Building an antibody interface on a bacterial STAS domain

A lone tyrosine sits in a loop beside a mostly helical surface, where acidic and basic side chains mix with serines and hydrophobic residues. This is the site we explore on a bacterial STAS domain-containing protein, using an antibody Fv as the binder.

Target: MGHFQVDIQFADDVAIFKTSGYINDLGGEKIEKQCEDVLREGYRKVIINLSDSPIINSIGISILIGIVDRINKAEGNVFFTNVTNSNSRVFDFMGLSKYAPIFRTVEDAVRHVSGQA

Starting Fv: VH: EVQLQESGPSLVKPSQTLSLTCSVTGDLLLLLLLSWIRKFPGNKLEYMGYILEDGSTNYHPSLKSRISITRDTSKNQHYLQLSSVTTEDTATYYCANFFGLYWGEGTLVTVSA VL: DIVLTQSPATLSVTPGDSVSLSCRASQSVGIRLHWYQQKSHESPRLLIKYVSTRQSGIPSRFSGSGSGTDFTLSINSVETEDFGMYFCQQIYSKTITFGGGTKLEIK

Predicted starting complex, target first:
């Protein structure tokens, strides 16, 4: 019964995801489904807190890249927080951090998003 | 600074097992996430399979009974084994990272009596 | 298996021409479609990821478009170094597949 969870909170026009567990194909697909749902509801700013998901496999990373691309094409923004050094290196290597900035904490990301308004 | 290099025999006889090694230098993340792809005469590509960070594999269904992809992270190497080869397995074999950003130079393997 | 059908199989053009290469999927792949270039005696090179995102270092004359089942790679003003094979790839399914390829050759 190891299971993956996505808890979603909303702050104004920002959707804040907190994932818990291993981001593999199953976990990544759950994040993707939740992203599609919030996009359908009109949200375009998404913060993904990875503090409880330090392990992400290559399929999970591929799905996260696709999520960022999807939201950017909808003229939205994605921000990651609490990313391990290992995962941050992959995000930088793929060029993802240019299109989905990484912040140390959710509070930092929220402050950034609020300054953009 | 990231390098992938395939090695192994260039000639294999029918019914034998084709064994190839992919040696990786540079990024440690690439050591966990490699794929094997082959290019047939006639410029057709086949994605043979991949191995994930947790050691799980995914193989093309047409190869599933004959293919094994493994790795040895202490040696920075990944391995392809393809058993019971026929002349239809003649191809250039590539290792590549899962994201398609880095490819080995490829190695031509001919299956011939 | 998701079949990717590329057309035309061969495009003969003069440098300076603008071209479009088609990739049609047998079922929807969403945005999980990539384009690769392979020149003679070279390994494949990722050009476009996720339908339309150019890989770092790829010239702006390459662009991608489409969604679902119909995808296009466009090359504005083909240069001599662009001749070679072009493949689409889907990563929607766990069984990753390539298209049959389009050969871009000099007229």
């Amino acid at each position: 019964m190891g299971h993956f969870q996505v808890d979603i909170q909303f702050a104004d026009d920002v959707a804040i995801f907190k994932t818990s567990g291993y981001i593999n194909d199953l976990g990544g697909e759950k994040i993707e489904k939740q992203c599609e749902d919030v996009l359908r509801e009109g949200y375009r700013k998404v913060i993904i807190n990875l503090s409880d998901s330090p392990i992400i496999n290559s399929i999970g990373i591929s799905i996260l890249i696709g999520i960022v691309d999807r939201i950017n094409k909808a003229e939205g923004n994605v921000f990651f927080t609490n990313v391990t050094n290992s995962n941050s290196r992959v995000f930088d290597f793929m060029g993802l951090s240019k299109y989905a900035p990484i912040f140390r904490t959710v509070e930092d990301a929220v402050r950034h998003v609020s300054g953009q308004a | 600074e990231v390098q992938l290099q395939e090695s192994g025999p260039s000639l294999v006889k029918p019914s034998q097992t084709l064994s190839l090694t992919c040696s990786v230098t540079g990024d440690l993340l690439l050591l966990l996430l490699l794929s094997w792809i082959r290019k047939f005469p006639g410029n057709k590509l086949e994605y043979m399979g991949y191995i994930l960070e947790d050691g799980s594999t995914n193989y093309h269904p047409s190869l599933k009974s004959r293919i094994s992809i493994t790795r040895d992270t202490s040696k920075n190497q990944h391995y392809l084994q393809l058993s019971s080869v026929t002349t239809e397995d003649t191809a250039t074999y590539y290792c590549a990272n899962f994201f398609g950003l880095y490819w080995g130079e490829g190695t031509l393997v001919t299956v011939s009596a | 298996d998701i079949v990717l059908t590329q057309s035309p199989a061969t495009l003969s053009v003069t440098p300076g021409d603008s071209v479009s290469l088609s990739c049609r999927a047998s079922q929807s792949v969403g945005i999980r479609l990539h384009w690769y270039q392979q020149k003679s005696h070279e390994s494949p090179r990722l050009l476009i990821k996720y339908v339309s995102t150019r890989q770092s270092g790829i010239p702006s004359r390459f662009s991608g478009s489409g969604s679902g089942t119909d995808f296009t790679l466009s090359i504005n003003s083909v240069e001599t170094e662009d001749f070679g094979m072009y493949f689409c790839q889907q990563i929607y399914s766990k069984t990753i597949t390539f298209g049959g390829g389009t050969k871009l050759e000099i007229k």

Every structure here is computed, and every effect on binding is judged from those models, with nothing measured. Numbering runs sequentially along each chain. Binder residues carry VH or VL, and numbered residues without a prefix belong to the target. Each design is made from the current lead and compared with it. We begin with the starting Fv, which has no reliable predicted placement on the target.

Problem: What does VL p.Ile31Leu/p.Arg32Glu do in CDR-L1?

Solution: With VL p.Ile31Leu/p.Arg32Glu, the predicted effect is negative. One replacement reshapes a hydrophobic side chain and the other reverses a charge. Neither Fv docks convincingly, so the comparison is uncertain and contacts cannot explain it.

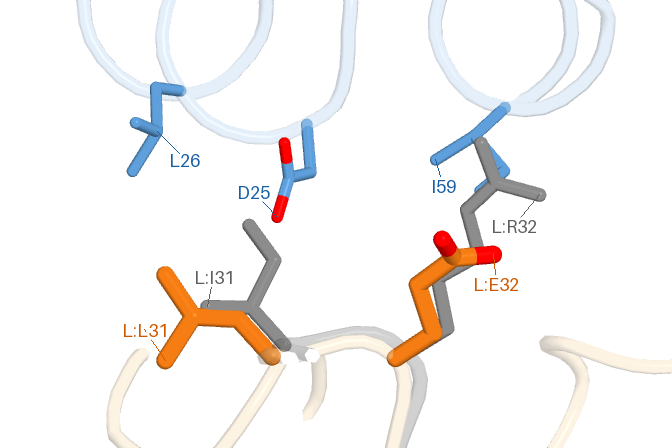
VL p.Ile31Leu/p.Arg32Glu near Asp25, Leu26 and Ile59, with the old binder overlaid on the new pose, old side chains in gray, new ones in orange and target residues in blue. Throughout, dashed lines are the polar contacts of just the one model drawn; the text counts only contacts that most of the models share.

Problem: How does VL p.Lys94Thr fare in CDR-L3?

Solution: VL p.Lys94Thr is a poorer predicted binder. A long, positive side chain becomes short and neutral, but with both placements uncertain, no particular interaction can be blamed. The starting Fv remains the current lead.

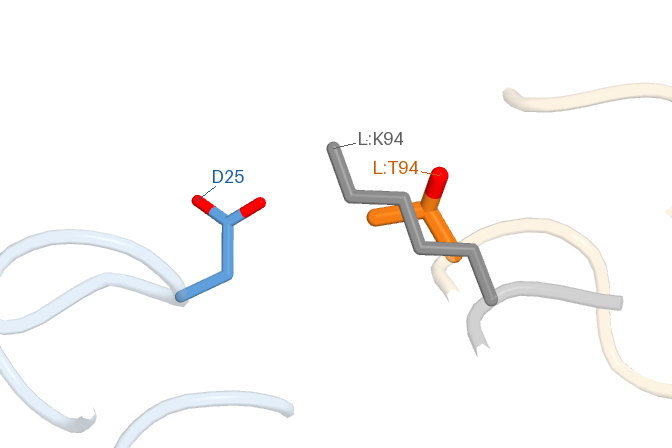
VL p.Lys94Thr with Asp25.

Problem: What about VL p.Tyr92Lys, in the same loop?

Solution: VL p.Tyr92Lys brings a predicted gain and becomes the current lead. The Fv now has a defined placement, yet the new lysine makes no consistent contact with the target. Any benefit is presumably indirect.

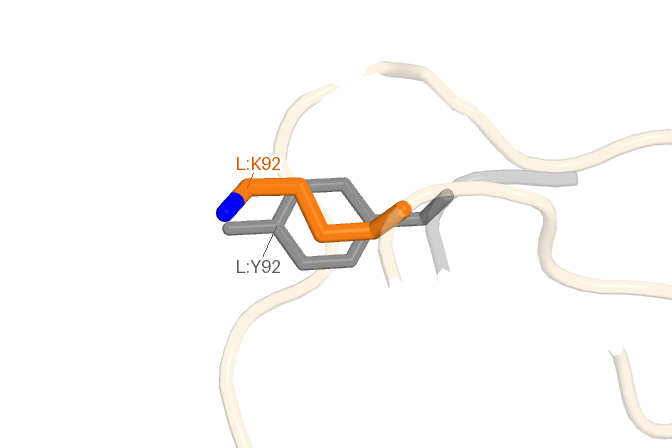
VL p.Tyr92Lys, with no target residue close enough to draw.

Problem: What follows from reversing a CDR-H2 charge with VH p.Glu53Arg?

Solution: VH p.Glu53Arg causes a large predicted loss. The glutamate rests against Asn57 and hydrogen-bonds to both the backbone and the side chain of Ser58. With arginine, the complex has no dependable arrangement. A carboxylate can accept hydrogen bonds from a backbone NH and a hydroxyl, a role that arginine, a donor, is unlikely to fill.

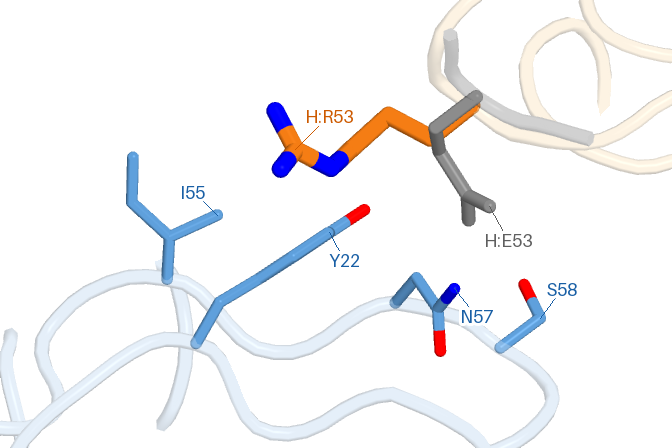
VH p.Glu53Arg overlaid on the earlier pose, near Tyr22, Asn57 and Ser58.

Problem: How does the pair VH p.Leu32Thr/p.Glu53His compare?

Solution: VH p.Leu32Thr/p.Glu53His is computed to be strongly unfavorable, and the docking becomes uncertain. VH Leu32 in CDR-H1 has no stable contact in the current lead, while VH Glu53 holds Ser58. Losing the carboxylate is the likelier cause, though the pair does not separate the effects.

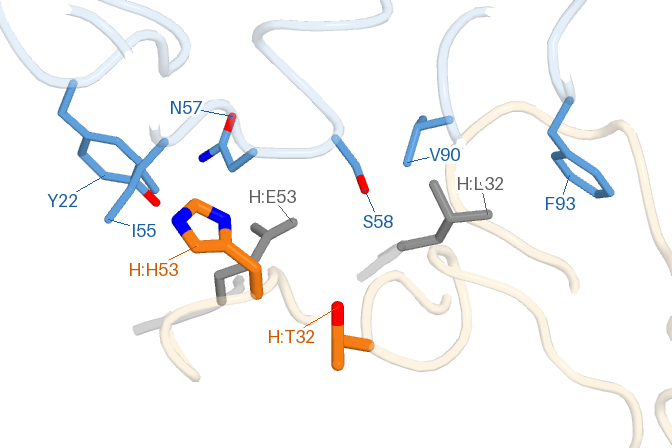
VH p.Leu32Thr/p.Glu53His overlaid on the earlier pose, near Asn57, Ser58, Val90 and Phe93.

Problem: What happens when VL p.Ser52Glu puts an acid in CDR-L2?

Solution: VL p.Ser52Glu is predicted to bind more weakly. The serine hydrogen-bonds to Lys73, and glutamate might seem a natural partner for that lysine, but it finds no lasting contact. The shorter side chain probably fits the spacing better.

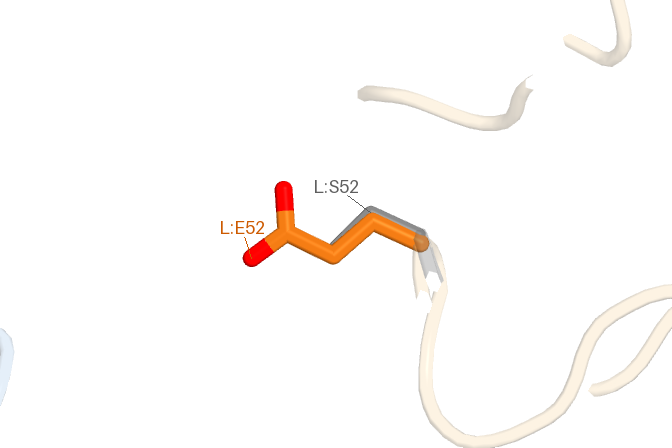
VL p.Ser52Glu with the old binder overlaid on the new pose and no target residue close enough to draw.

Problem: What comes of VH p.Leu28Ala/VL p.Arg32Asn, one replacement in each CDR1?

Solution: For VH p.Leu28Ala/VL p.Arg32Asn, the predicted effect is strongly negative. VH Leu28 has no regular partner at this stage, whereas VL Arg32 forms salt bridges with Glu29 and Glu32. Neutral asparagine cannot reproduce those, which may be why the model no longer settles, although the alanine could contribute.

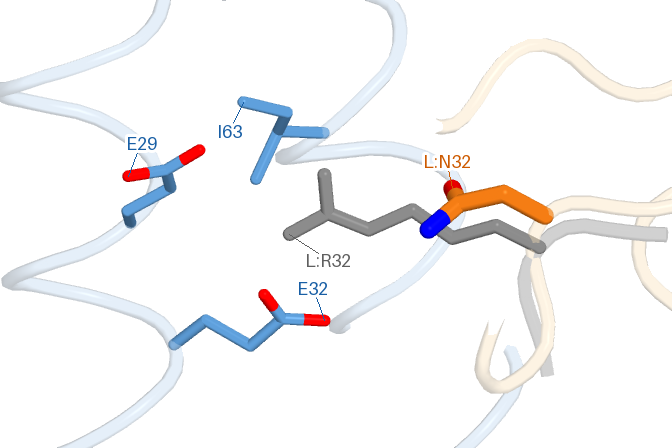
The VL p.Arg32Asn replacement with Glu29, Glu32 and Ile63.

Problem: How does a hydrophobic option, VH p.Glu53Ile, perform?

Solution: VH p.Glu53Ile is a much poorer predicted binder, without a trustworthy placement. Isoleucine has no side-chain atoms that can take over the hydrogen bonds to Ser58. Together with arginine and histidine, it suggests that this position needs the reach and acceptor chemistry of glutamate.

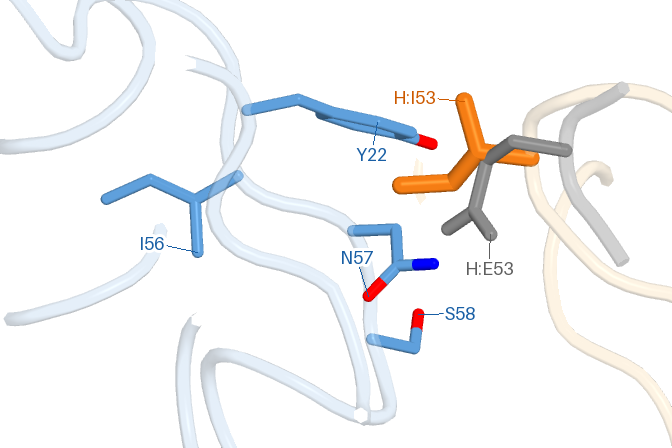
VH p.Glu53Ile overlaid on the earlier pose, near Ile56, Asn57 and Ser58.

Problem: What does the added hydroxyl of VH p.Phe99Tyr do in CDR-H3?

Solution: VH p.Phe99Tyr gives a predicted loss. Phenylalanine nestles among Ser58, Ile61, Ser62 and Met94. Tyrosine keeps Ser58 and Met94 and adds a hydrogen bond to Ser58, but it leaves Ile61 and Ser62, while VL Ile31 loses touch with Arg70. The new bond apparently does not repay the lost packing.

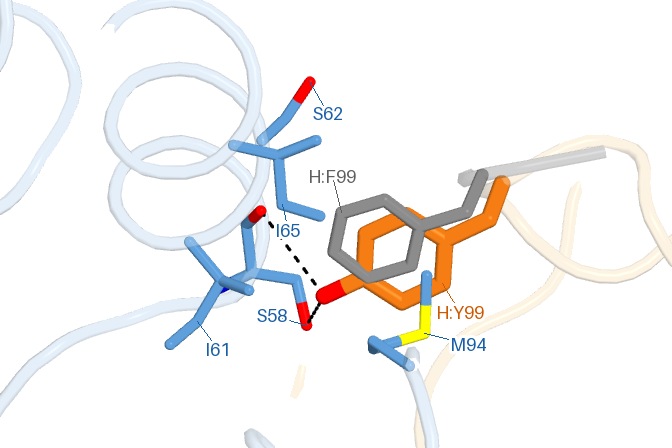
VH p.Phe99Tyr with Ser58, Ile61, Ser62, Ile65 and Met94.

Problem: And next door, what about VH p.Phe98His?

Solution: VH p.Phe98His is computed to be unfavorable. The phenylalanine lies against Ser58 and Ile59, while the histidine version cannot be placed reliably. A smaller, more polar ring is probably a poorer cover for the isoleucine.

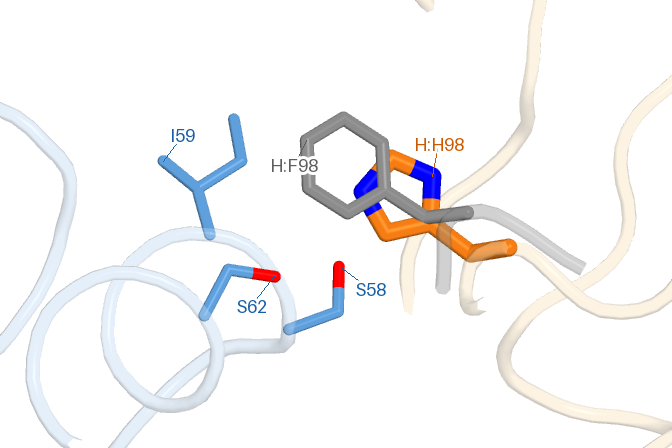
VH p.Phe98His with Ser58, Ile59 and Ser62.

Problem: What is the effect of VL p.Tyr50Asp in CDR-L2?

Solution: VL p.Tyr50Asp is predicted to bind far more weakly, and its docking is unresolved. The tyrosine lies across Ile65, Gly66 and Asp69 and hydrogen-bonds to the side chain and backbone of Ser62. Aspartate removes that broad surface and would bring a negative charge near Asp69, both plausible costs.

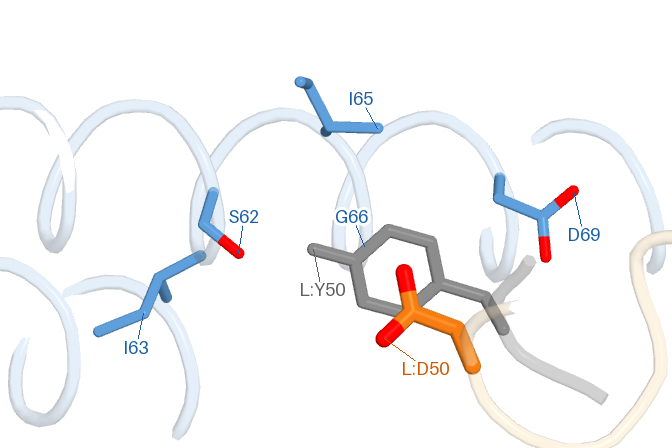
VL p.Tyr50Asp with Ser62, Ile65, Gly66 and Asp69.

Problem: What happens when VL p.Gly30Tyr adds bulk to CDR-L1?

Solution: VL p.Gly30Tyr delivers a large predicted gain and takes over as the current lead. The glycine has no persistent contact. Tyrosine reaches Glu32 and Glu36, lying against both and hydrogen-bonding to Glu36. It seems well suited to glutamates, with a ring for their carbon stems and a hydroxyl for a carboxylate.

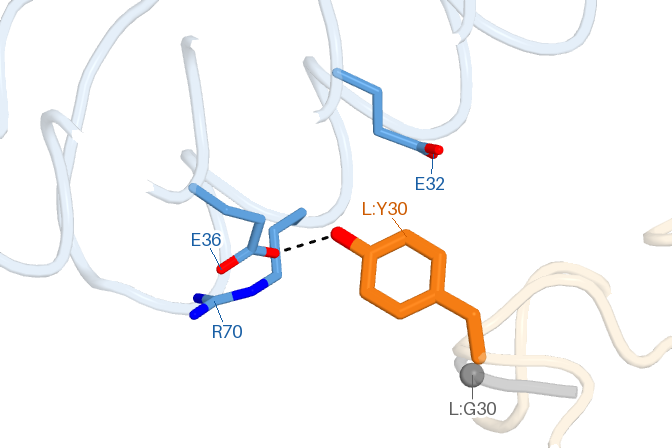
VL p.Gly30Tyr with Glu32, Glu36 and Arg70.

Problem: What does removing a hydroxyl with VL p.Tyr50Phe change?

Solution: VL p.Tyr50Phe leaves predicted binding about the same, and the current lead keeps its tyrosine. The hydrogen bonds to Ser62 disappear, but the ring still covers Ile65 and Gly66, and the backbone still bonds to Lys73. Set beside the aspartate result, this suggests that the ring matters more than its hydroxyl.

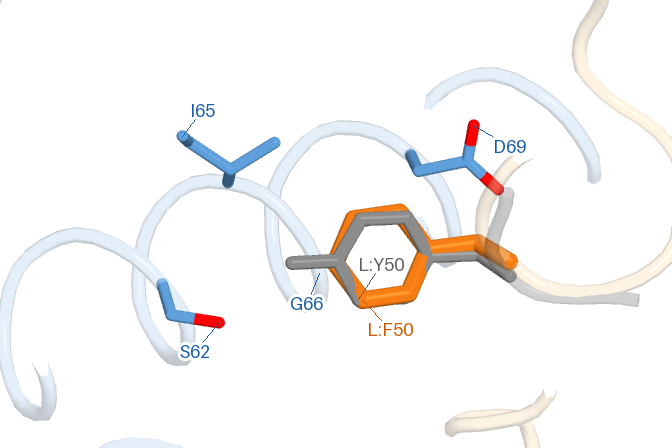
VL p.Tyr50Phe with Ser62, Ile65, Gly66 and Asp69.

Problem: How does a smaller hydroxyl-bearing residue fare in VL p.Tyr30Ser?

Solution: VL p.Tyr30Ser is a much poorer predicted binder. Serine hydrogen-bonds to Arg70 but gives up the contacts with Glu32 and Glu36. Like glycine, it is probably too short to span the gap to that acidic patch.

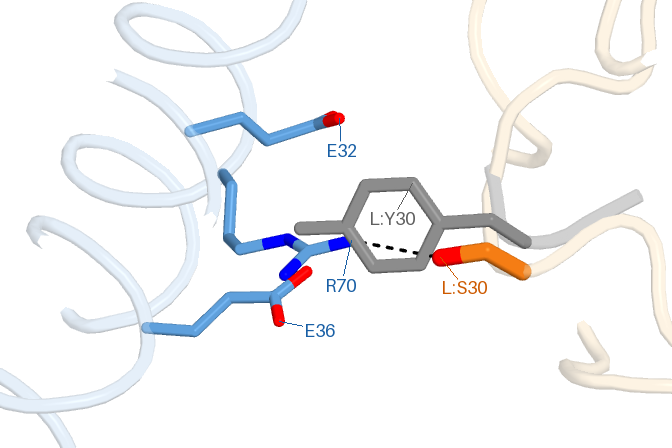
VL p.Tyr30Ser with Glu32, Glu36 and Arg70.

Problem: What does VL p.Arg32Gly do on its own?

Solution: The predicted effect of VL p.Arg32Gly is strongly negative, leaving no credible placement. The arginine pairs with Glu29 and Glu32 and also leans on Ile63. Glycine offers neither charge nor reach. This single replacement supports the suspicion that losing the arginine hurt the earlier asparagine design.

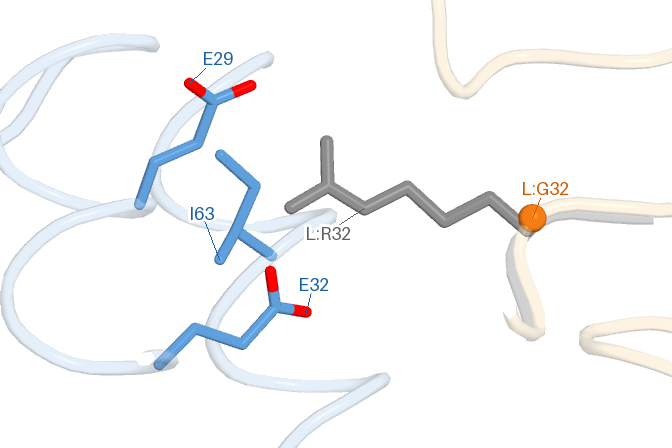
VL p.Arg32Gly overlaid on the earlier pose, near Glu29, Glu32 and Ile63.

Problem: What about removing a CDR-H1 side chain with VH p.Leu33Gly?

Solution: VH p.Leu33Gly is computed to be favorable and becomes the current lead. The leucine presses against Ser58, whereas glycine hydrogen-bonds to it through the backbone. Elsewhere, VH Val2 and VH Leu32 gain contact with Phe93, and VH Leu28 with Arg89. Less bulk may let the loop settle closer to the target.

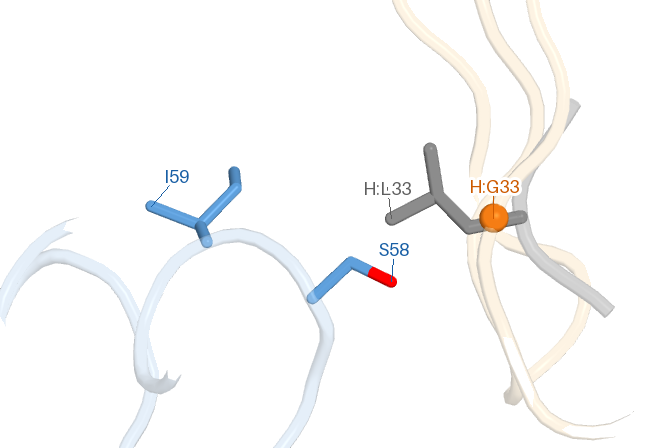
VH p.Leu33Gly with Ser58 and Ile59.

Problem: What comes of trimming CDR-H1 and CDR-H2 together with VH p.Leu30Ala/p.Leu52Val?

Solution: VH p.Leu30Ala/p.Leu52Val is a better predicted binder, and both replacements enter the current lead. VH position 30 has no firm contact before or after, and VH Val52 meets Ile59 as the leucine does. The new contacts lie elsewhere: VH Leu32 reaches Val90, VH Phe99 reaches Ile65, and VH Asp54 hydrogen-bonds to Tyr22. A closer fit is plausible, but neither replacement can claim it alone.

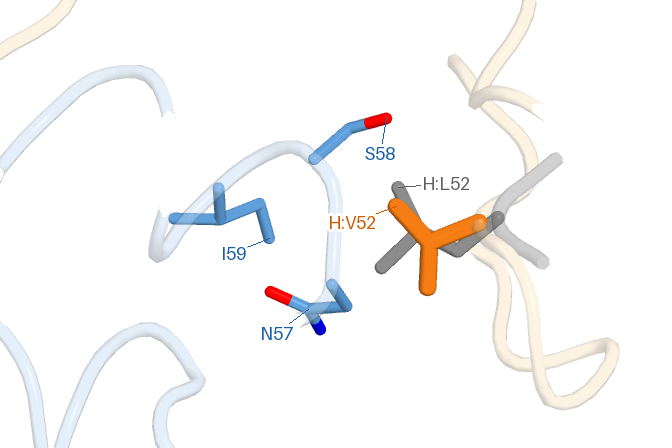
The VH p.Leu52Val replacement with Asn57, Ser58 and Ile59.

Problem: How does trimming CDR-H3 with VH p.Phe99Ala turn out?

Solution: VH p.Phe99Ala produces a large predicted loss. The ring contacts Ser58, Ile61, Ser62, Ile65 and Met94, while alanine only grazes Met94. VH Phe98 picks up Ser62, but VL Ile31 loses Gly66 and VL Tyr50 loses Asp69. Emptying this hydrophobic spot appears to unsettle VL as well, so the phenylalanine stays.

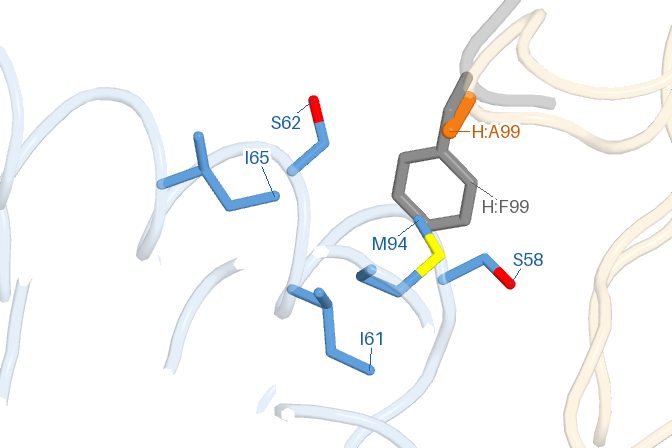
VH p.Phe99Ala with Ser58, Ile61, Ser62, Ile65 and Met94.

The best design overall carries VH p.Leu30Ala/p.Leu33Gly/p.Leu52Val and VL p.Gly30Tyr/p.Tyr92Lys. It is a far better predicted binder than the starting Fv, and its interface is modelled with confidence.

Final Fv: VH: EVQLQESGPSLVKPSQTLSLTCSVTGDLLALLGLSWIRKFPGNKLEYMGYIVEDGSTNYHPSLKSRISITRDTSKNQHYLQLSSVTTEDTATYYCANFFGLYWGEGTLVTVSA VL: DIVLTQSPATLSVTPGDSVSLSCRASQSVYIRLHWYQQKSHESPRLLIKYVSTRQSGIPSRFSGSGSGTDFTLSINSVETEDFGMYFCQQIKSKTITFGGGTKLEIK

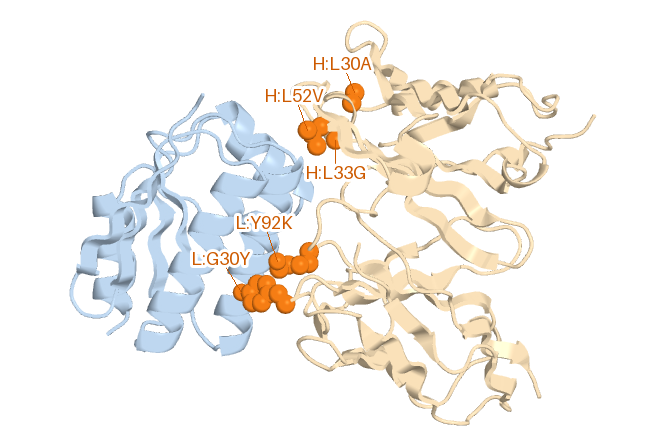
The whole final complex, with the target in pale blue, the binder in pale orange and side chains that differ from the start as orange spheres.

So what does this target want? Around Ser58, the predictions favor glutamate at VH 53 to accept hydrogen bonds and glycine at VH 33 to bring the backbone close. The neighboring hydrophobic surface suits phenylalanine at VH 98, over Ile59, and at VH 99, against Ile61, Ile65 and Met94. On the VL side, they favor arginine at 32 for Glu29 and Glu32, tyrosine at 30 to reach Glu36, an aromatic ring at 50 over Ile65 and Gly66, and a small serine at 52 beside Lys73. Lysine at VL 92 is also favored, for reasons the contacts leave open.

The final model adds supporting contacts whose individual worth is less certain. CDR-H1 leucines cover Val90 and Phe93, VH Asp27 pairs with Arg89, VL Lys94 pairs with Asp25, VL Thr53 bonds to Asp69 and Lys73, and VH Asp54 bonds to Tyr22.

The predictions argue against giving up the charged side chains at VH 53 and VL 32, shrinking the contacting aromatic rings, making the CDR-H3 phenylalanines more polar, or trading broad packing for an isolated hydrogen bond.